Substitutions in a minibinder against a glycosyl transferase family 28 domain

The target is the glycosyl transferase family 28 C-terminal domain-containing protein from Gammaproteobacteria.

Target sequence: MNIFITVGTTKFTELIREVDDFSRLDECKDFNFFCQTSDDTYLPEMPNENFIENIEDYYQWADLVITHAGAGSIYRLLEMEKKIIIVPNLSRVDKHQSDIAKFMEEGRYALVVWDLSLLSEIISISNCFIPKKYHVDRFFKAKEIVNFIDSVCF

Starting minibinder sequence: MSEWEKLLEMMSDHVEKMKAFLARANPVEKLLAVRVGIEQNELLIKGATRAYNHVKSPKRKRHLLFFINEFKMLKAEDEKKFERLRKEMNQ

Predicted structure:
Amino acid sequence: MNIFITVGTTKFTELIREVDDFSRLDECKDFNFFCQTSDDTYLPEMPNENFIENIEDYYQWADLVITHAGAGSIYRLLEMEKKIIIVPNLSRVDKHQSDIAKFMEEGRYALVVWDLSLLSEIISISNCFIPKKYHVDRFFKAKEIVNFIDSVCF
Amino acid sequence: MSEWEKLLEMMSDHVEKMKAFLARANPVEKLLAVRVGIEQNELLIKGATRAYNHVKSPKRKRHLLFFINEFKMLKAEDEKKFERLRKEMNQ
Repeated sequence: MNIFITVGTTKFTELIREVDDFSRLDECKDFNFFCQTSDDTYLPEMPNENFIENIEDYYQWADLVITHAGAGSIYRLLEMEKKIIIVPNLSRVDKHQSDIAKFMEEGRYALVVWDLSLLSEIISISNCFIPKKYHVDRFFKAKEIVNFIDSVCF
Repeated sequence: MSEWEKLLEMMSDHVEKMKAFLARANPVEKLLAVRVGIEQNELLIKGATRAYNHVKSPKRKRHLLFFINEFKMLKAEDEKKFERLRKEMNQ
């Protein structure tokens, strides 16, 4: 199982450390970890980079993405129908990040870790988690409009 | 109502629904909706261009060209909006 961890442009040492500790456990021997560390003073033992030019290559590679509650990452992962674990930074969570995490959890689009001590359990549950697909297309009418143009012109 | 007036009404309805949605959407929903809007306008440009190349009537060609240009403008506006939103939410 390929697991990608990203903290976006934020410092989230606690998440990086928790995943790094988990990655060293014998139960993770068949997992492949890769971490984007955003200018953090903590350097994990798992494979990592502080800046990734083509982050979508790692999204594509991953079976599971563990991310902070950043809208910039989450929207793309949801578009790609990726399995997501969201870890809000409770020491610095503003209302927007908390609202994003609640929206994703309540809609069953992602799993959310509200307490880092539960991270390993939620990773295990993710094997059986089937995320719901978010649909924006019910108010987009391009197909109907193209069909109308075709009916008039062809 | 002419076929072109009906097409304009369908576009206007879409624009109003998008505006109403964006007024209440969370940041993830906004980014997704604008991204999908760009893709939708690309499909509209392709569909209208195909019809433009097929029709023989100069009057129909002028109407289709008007809509092609409107869809291109909407796509460009959404591309600007997407980049602004992405920067705001990555900061």

All structures and binding changes described here are computed predictions, not measurements.

The predicted effect of F21E on binding is strongly negative. In the starting design, which serves as the first template, Phe21 on the binder's first helix rests against target Phe139. Glu21 makes no lasting contact, and binder His14 moves from target Phe140 to Ile145. A charged carboxylate is a poor partner for a phenyl ring, so the loss of aromatic packing is the likely cause. The template is unchanged.

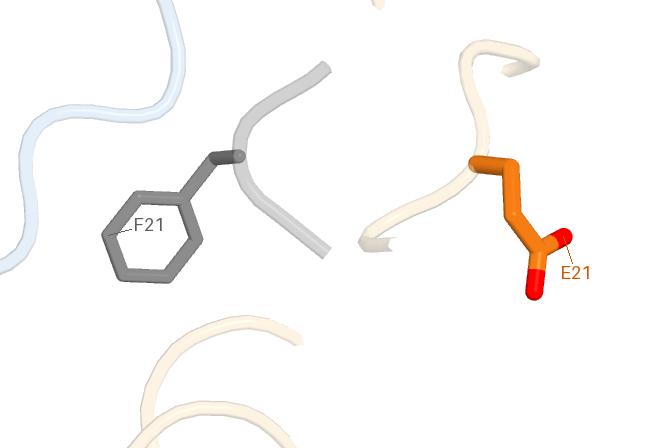
F21E, with the old side chain in gray overlaid on the new pose and the new one in orange; target residues, blue in the close-ups, are too distant to appear here. Here and below, any dashes link polar atoms that lie close in one sampled model; the discussion ignores those that don't recur across predictions.

Against the target, E3R with Q40N makes for a much worse predicted binder. On the first helix, Arg3 keeps the contacts of Glu3 with target Phe148 and Val152 and adds hydrogen bonds to Ser151. On the second, Asn40 lies against target Phe140 and Ala142 and bonds to the Ala142 backbone, as Gln40 does. The binder as a whole moves, however, and its Val28 leaves target Ala71, Ile74 and Tyr75 for Asp99 and Phe103. The local contacts do not explain the decline, and neither edit can be blamed alone. Both are discarded.

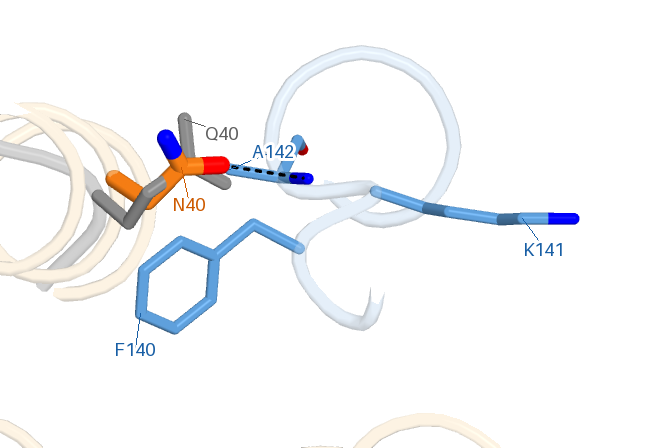
Q40N beside target Phe140, Lys141 and Ala142, with the old binder overlaid on the new pose.

Consider V28T with F82T, a pair that is predicted to worsen binding greatly. In the template, Val28 on the binder's second helix sits among target Ala71, Ile74, Tyr75 and Ile100, while Phe82 on the third helix meets Tyr75. Thr28 instead touches Ile100 and Phe103, and Thr82 has no stable partner. The binder shifts, and its Leu31 also loses Ala71 and Tyr75. Small polar side chains probably cover this largely hydrophobic patch poorly, although the share of each edit is unknown. The template stands.

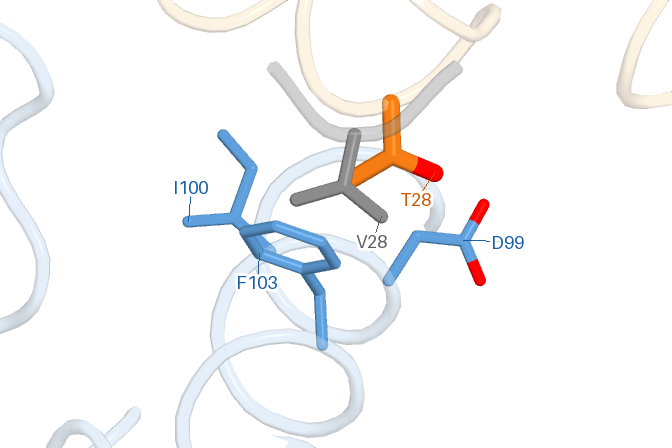
V28T near target Asp99, Ile100 and Phe103, with the old binder overlaid on the new pose.

With Q40N alone in place, predicted binding falls. Asn40 still touches target Phe140 and Ala142, but here it lacks the hydrogen bond that Gln40 makes to the Ala142 backbone. Binder Leu31 and Arg35 also lose packing against target Ala71 and Glu79, respectively. Asparagine carries the same amide on a side chain one carbon shorter, which may leave it just out of reach in this pose. Gln40 is retained.

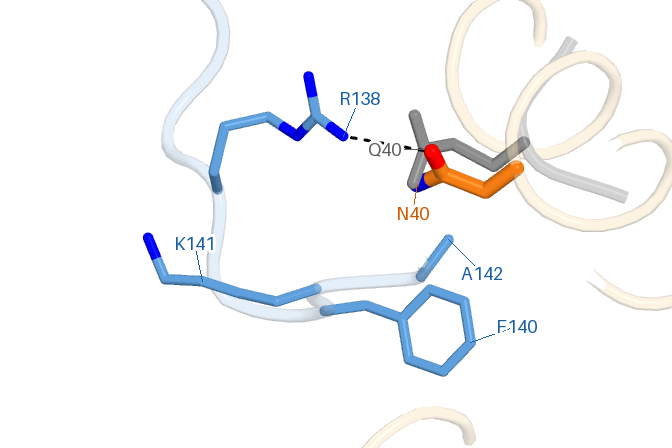
Q40N with target Arg138, Phe140, Lys141 and Ala142.

The computed effect of E3R with F82W on binding is positive. Arg3 stays against target Val152 and gains a hydrogen bond to Ser151, though it lacks the Phe148 contact of Glu3. Whereas Phe82 lies on target Tyr75, the larger Trp82 lies on His96 and Asp99. The binder settles into a different position, in which its Trp4 reaches target Cys153, Leu31 reaches Phe103, and the Glu29 backbone bonds to Tyr134, while Val28 leaves Ala71. The long arginine and broad indole plausibly support this arrangement, but neither is tested alone. This mutant becomes the template.

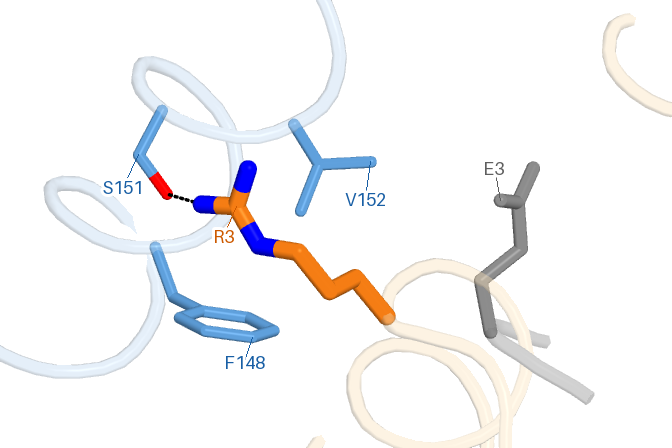
E3R beside target Phe148, Ser151 and Val152, with the old binder overlaid on the new pose.

Against the target, K80E makes for a far poorer binder in the prediction. Neither Lys80 nor Glu80, on the third helix, has a persistent contact with the target. Elsewhere, binder Arg24 loses a salt bridge to target Asp137, the Ala33 backbone loses a hydrogen bond to Tyr134, and Arg35 loses one to His96. Reversing the charge may disturb the binder's own helices or its attraction to acidic target residues, but no direct contact accounts for the result. Lys80 is kept.

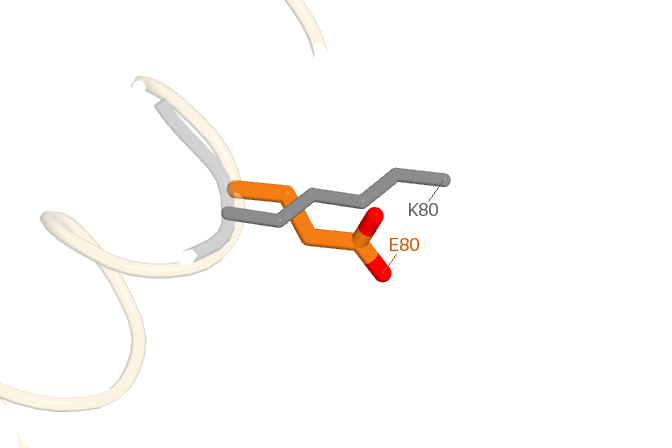
K80E, with no target residue near enough to be drawn.

Consider Q40R, which is expected to weaken binding sharply. In the current template, Gln40 hydrogen-bonds to the backbone of target Lys141 and Ala142. Arg40 keeps the packing against Phe140 and Ala142 but exchanges these bonds for a salt bridge with Glu79. The binder is displaced, its Arg3 and Trp4 lose their respective contacts with target Ser151 and Cys153, and its Lys17 comes close to the like-charged Lys141. The new ion pair appears not to make up for the lost backbone bonds and altered placement. The edit is dropped.

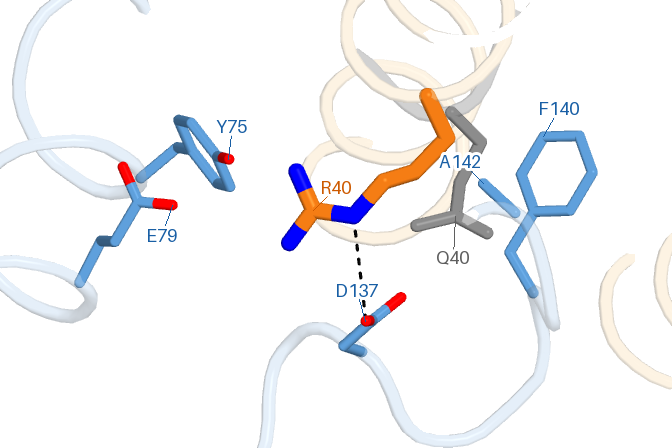
Q40R among target Tyr75, Glu79, Asp137, Phe140 and Ala142, with the old binder overlaid on the new pose.

With L7I and L31V in place, modelled binding falls steeply. On the first helix, Ile7 keeps the contacts of Leu7 with target Phe148 and Ile149 and adds Val152, which binder Trp4 loses. On the second, Leu31 lies against target Phe103, whereas the shorter Val31 only grazes Ala71, and the binder again changes position. Both replacements branch at the beta carbon, which suits a helix less well than leucine does. That or the lost Phe103 contact could be responsible, and the pair does not separate them. Both leucines stay.

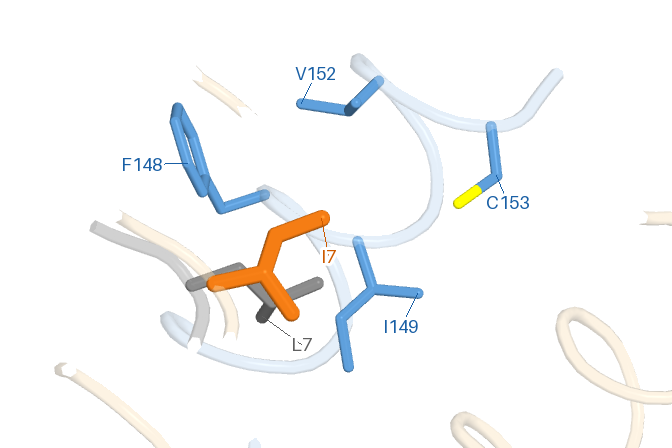
L7I beside target Phe148, Ile149, Val152 and Cys153, with the old binder overlaid on the new pose.

The effect of D78N on predicted binding is positive. Position 78, on the binder's third helix, has no lasting target contact as either aspartate or asparagine. Farther along that helix, Arg86 gains a salt bridge to target Asp99, while the binder's Ala33 backbone loses its bond to Tyr134. Removing a negative charge may ease the approach of this helix to Asp99, in keeping with the poor result of adding one at position 80, but any such effect is indirect. D78N joins E3R and F82W in the template.

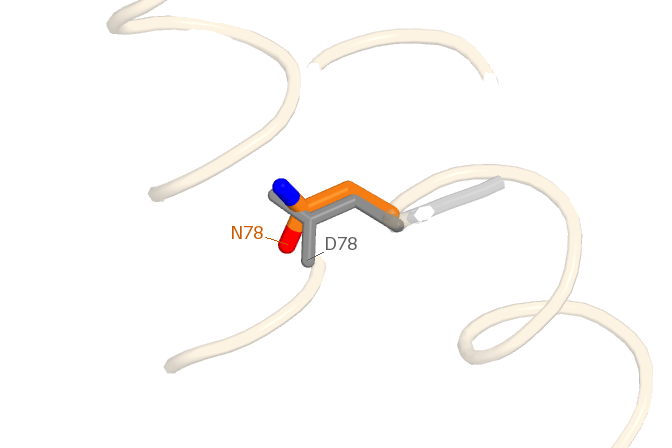
D78N, with no target residue within drawing range.

Against the target, H14Y with Q40N makes for an essentially unchanged predicted binder. Tyr14, on the first helix, keeps the contact of His14 with target Ile145 and also reaches Phe139. Asn40 reproduces the packing of Gln40 and its bonds to the Lys141 and Ala142 backbone. The salt bridge from binder Arg86 to target Asp99 disappears, which suggests that it is not by itself the reason for the gain with D78N. Neither edit is adopted.

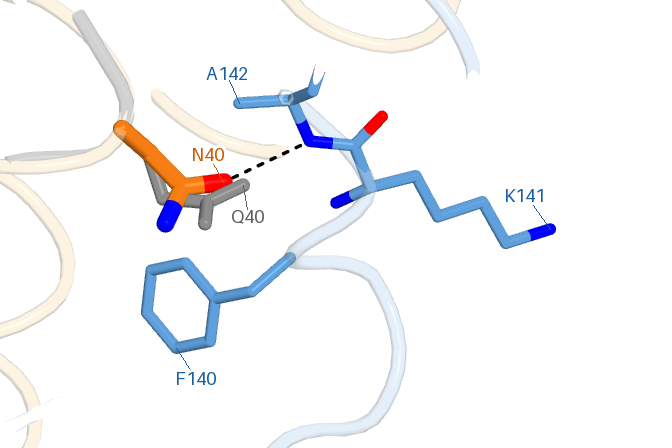
Q40N next to target Phe140, Lys141 and Ala142.

Consider R3K with R50K, which in the prediction tends to leave binding alone. In this template Arg3 touches target Phe148 and Val152 and bonds to Ser151, whereas Lys3 touches only Phe148. On the second helix, Arg50 forms a salt bridge with target Asp150, whereas Lys50 rests on Phe154. These polar links at the edge of the interface therefore seem dispensable, at least when both positions stay positively charged. The template keeps its arginines.

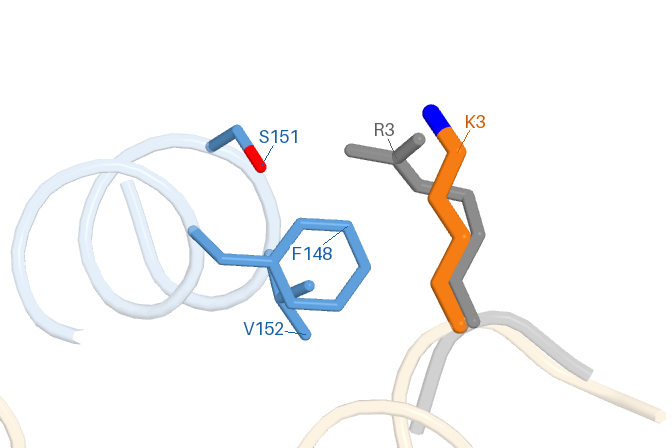
R3K near target Phe148, Ser151 and Val152.

With Q40N as the only edit to the current template, computed binding stays about level. Like Gln40, Asn40 lies against target Phe140 and Ala142 and bonds to the backbone of Lys141 and Ala142, and binder Arg35 gains a contact with target Ile100. The same edit loses its backbone bond and does worse in the starting design, so the shorter amide appears adequate only where the binder's placement lets it reach. With no clear gain, Gln40 remains.

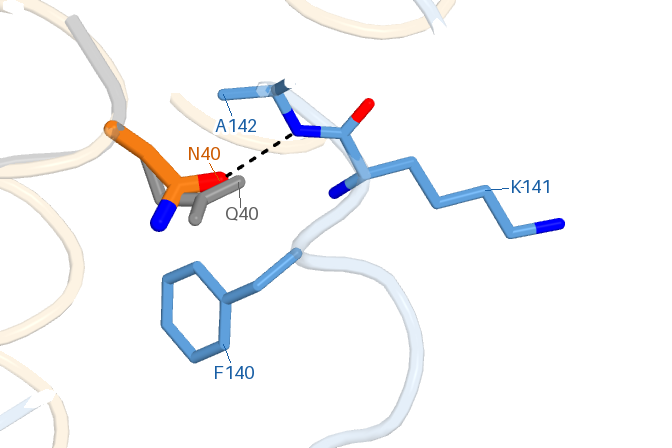
Q40N as a single edit, with target Phe140, Lys141 and Ala142.

The modelled effect of R35Q with Q40D on binding is strongly negative. Arg35, on the second helix, lies against target Ala71 and His96, but Gln35 finds no consistent partner. Asp40 keeps the packing on Phe140 and Ala142 without the backbone hydrogen bonds of Gln40, and a carboxylate, unlike an amide, cannot donate such a bond. Binder Lys30 also loses its salt bridge to target Asp137, and Leu31 loses Phe103. Both edits remove contacts and make the binder more negative, so either may contribute. The template is retained.

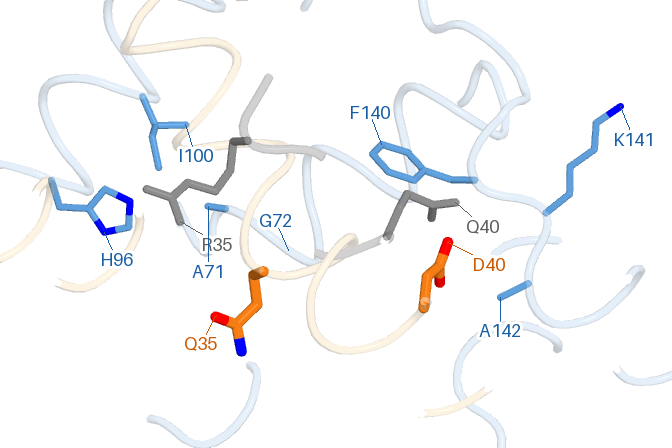
Q40D and R35Q with target Ala71, Gly72, His96, Ile100, Phe140, Lys141 and Ala142.

Against the target, H14Y alone makes for a binder predicted to be about the same. Tyr14 touches target Ile145 just as His14 does, and the Phe139 contact seen alongside Q40N does not recur. The position seems to accept either ring without profiting from the larger one, and the edit is not carried forward.

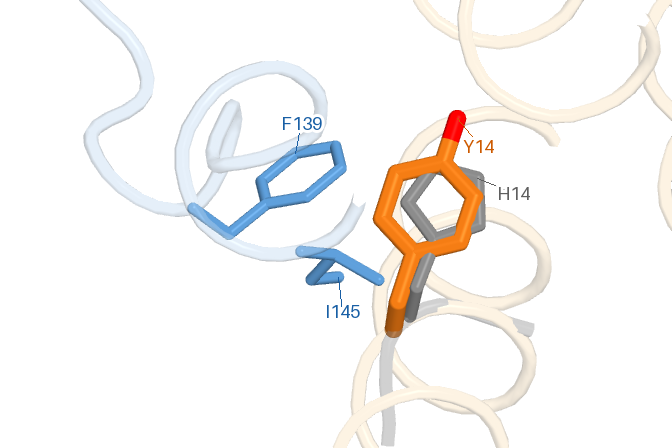
H14Y beside target Phe139 and Ile145.

Consider K6Q with A33I, a pair that is expected to worsen binding considerably. Gln6, on the first helix, lies against target Phe148 as Lys6 does, but without the positive charge. On the second helix, Ala33 touches only target Tyr75, whereas Ile33 also meets Tyr134 and Phe140. The salt bridge from binder Lys30 to target Asp137 is lost. Isoleucine may be too bulky for this aromatic surround despite its added contacts, although the change in charge cannot be excluded as a cause. Neither edit is kept.

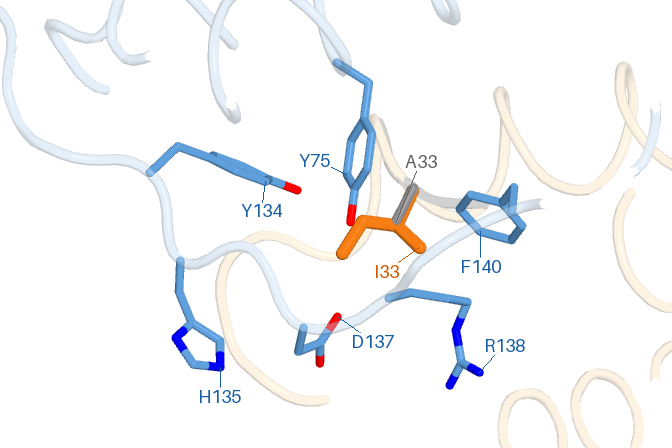
A33I among target Tyr75, Tyr134, His135, Asp137, Arg138 and Phe140.

The best design overall carries E3R, D78N and F82W. It is predicted to bind far better than the starting design, and its interface is modelled with confidence.

Final sequence: MSRWEKLLEMMSDHVEKMKAFLARANPVEKLLAVRVGIEQNELLIKGATRAYNHVKSPKRKRHLLFFINEFKMLKAENEKKWERLRKEMNQ

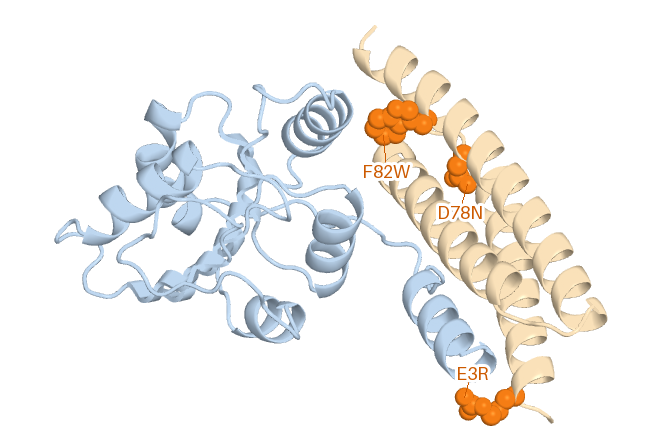
The final complex, with the target in pale blue, the binder in pale orange and the side chains that differ from the start as orange spheres.

The predictions favor a binder that covers the target's hydrophobic surfaces and bonds to the backbone between them. Binder Trp4, Leu7, Met10 and Leu44 cover the target's C-terminal helix from Ile145 to Cys153, and Met18 and aromatic Phe21 meet Phe139. Nonpolar Leu31, Leu32 and Val36 together cover target Ala71, Tyr75 and Phe103, with a small alanine at 33 and a long arginine at 35 alongside. Several of these residues are never varied, so their roles rest on the modelled contacts. Position 40 is best served by a neutral amide that reaches the backbone of target Lys141 and Ala142, glutamine being the more dependable choice. Arg3 and Trp82 are favored as a pair, and Asn78 over aspartate, while the predictions tolerate tyrosine at 14 and lysines at 3 and 50 together.

The predictions disfavor glutamate at binder position 21 or 80 and arginine at 40. They also disfavor, with the individual edits unresolved, threonines at 28 and 82, Ile7 with Val31, Gln35 with Asp40, and Gln6 with Ile33. Every mutant that makes the binder more negative fares much worse in the predictions, and a new salt bridge or extra packing is no guarantee of improvement when established contacts are lost.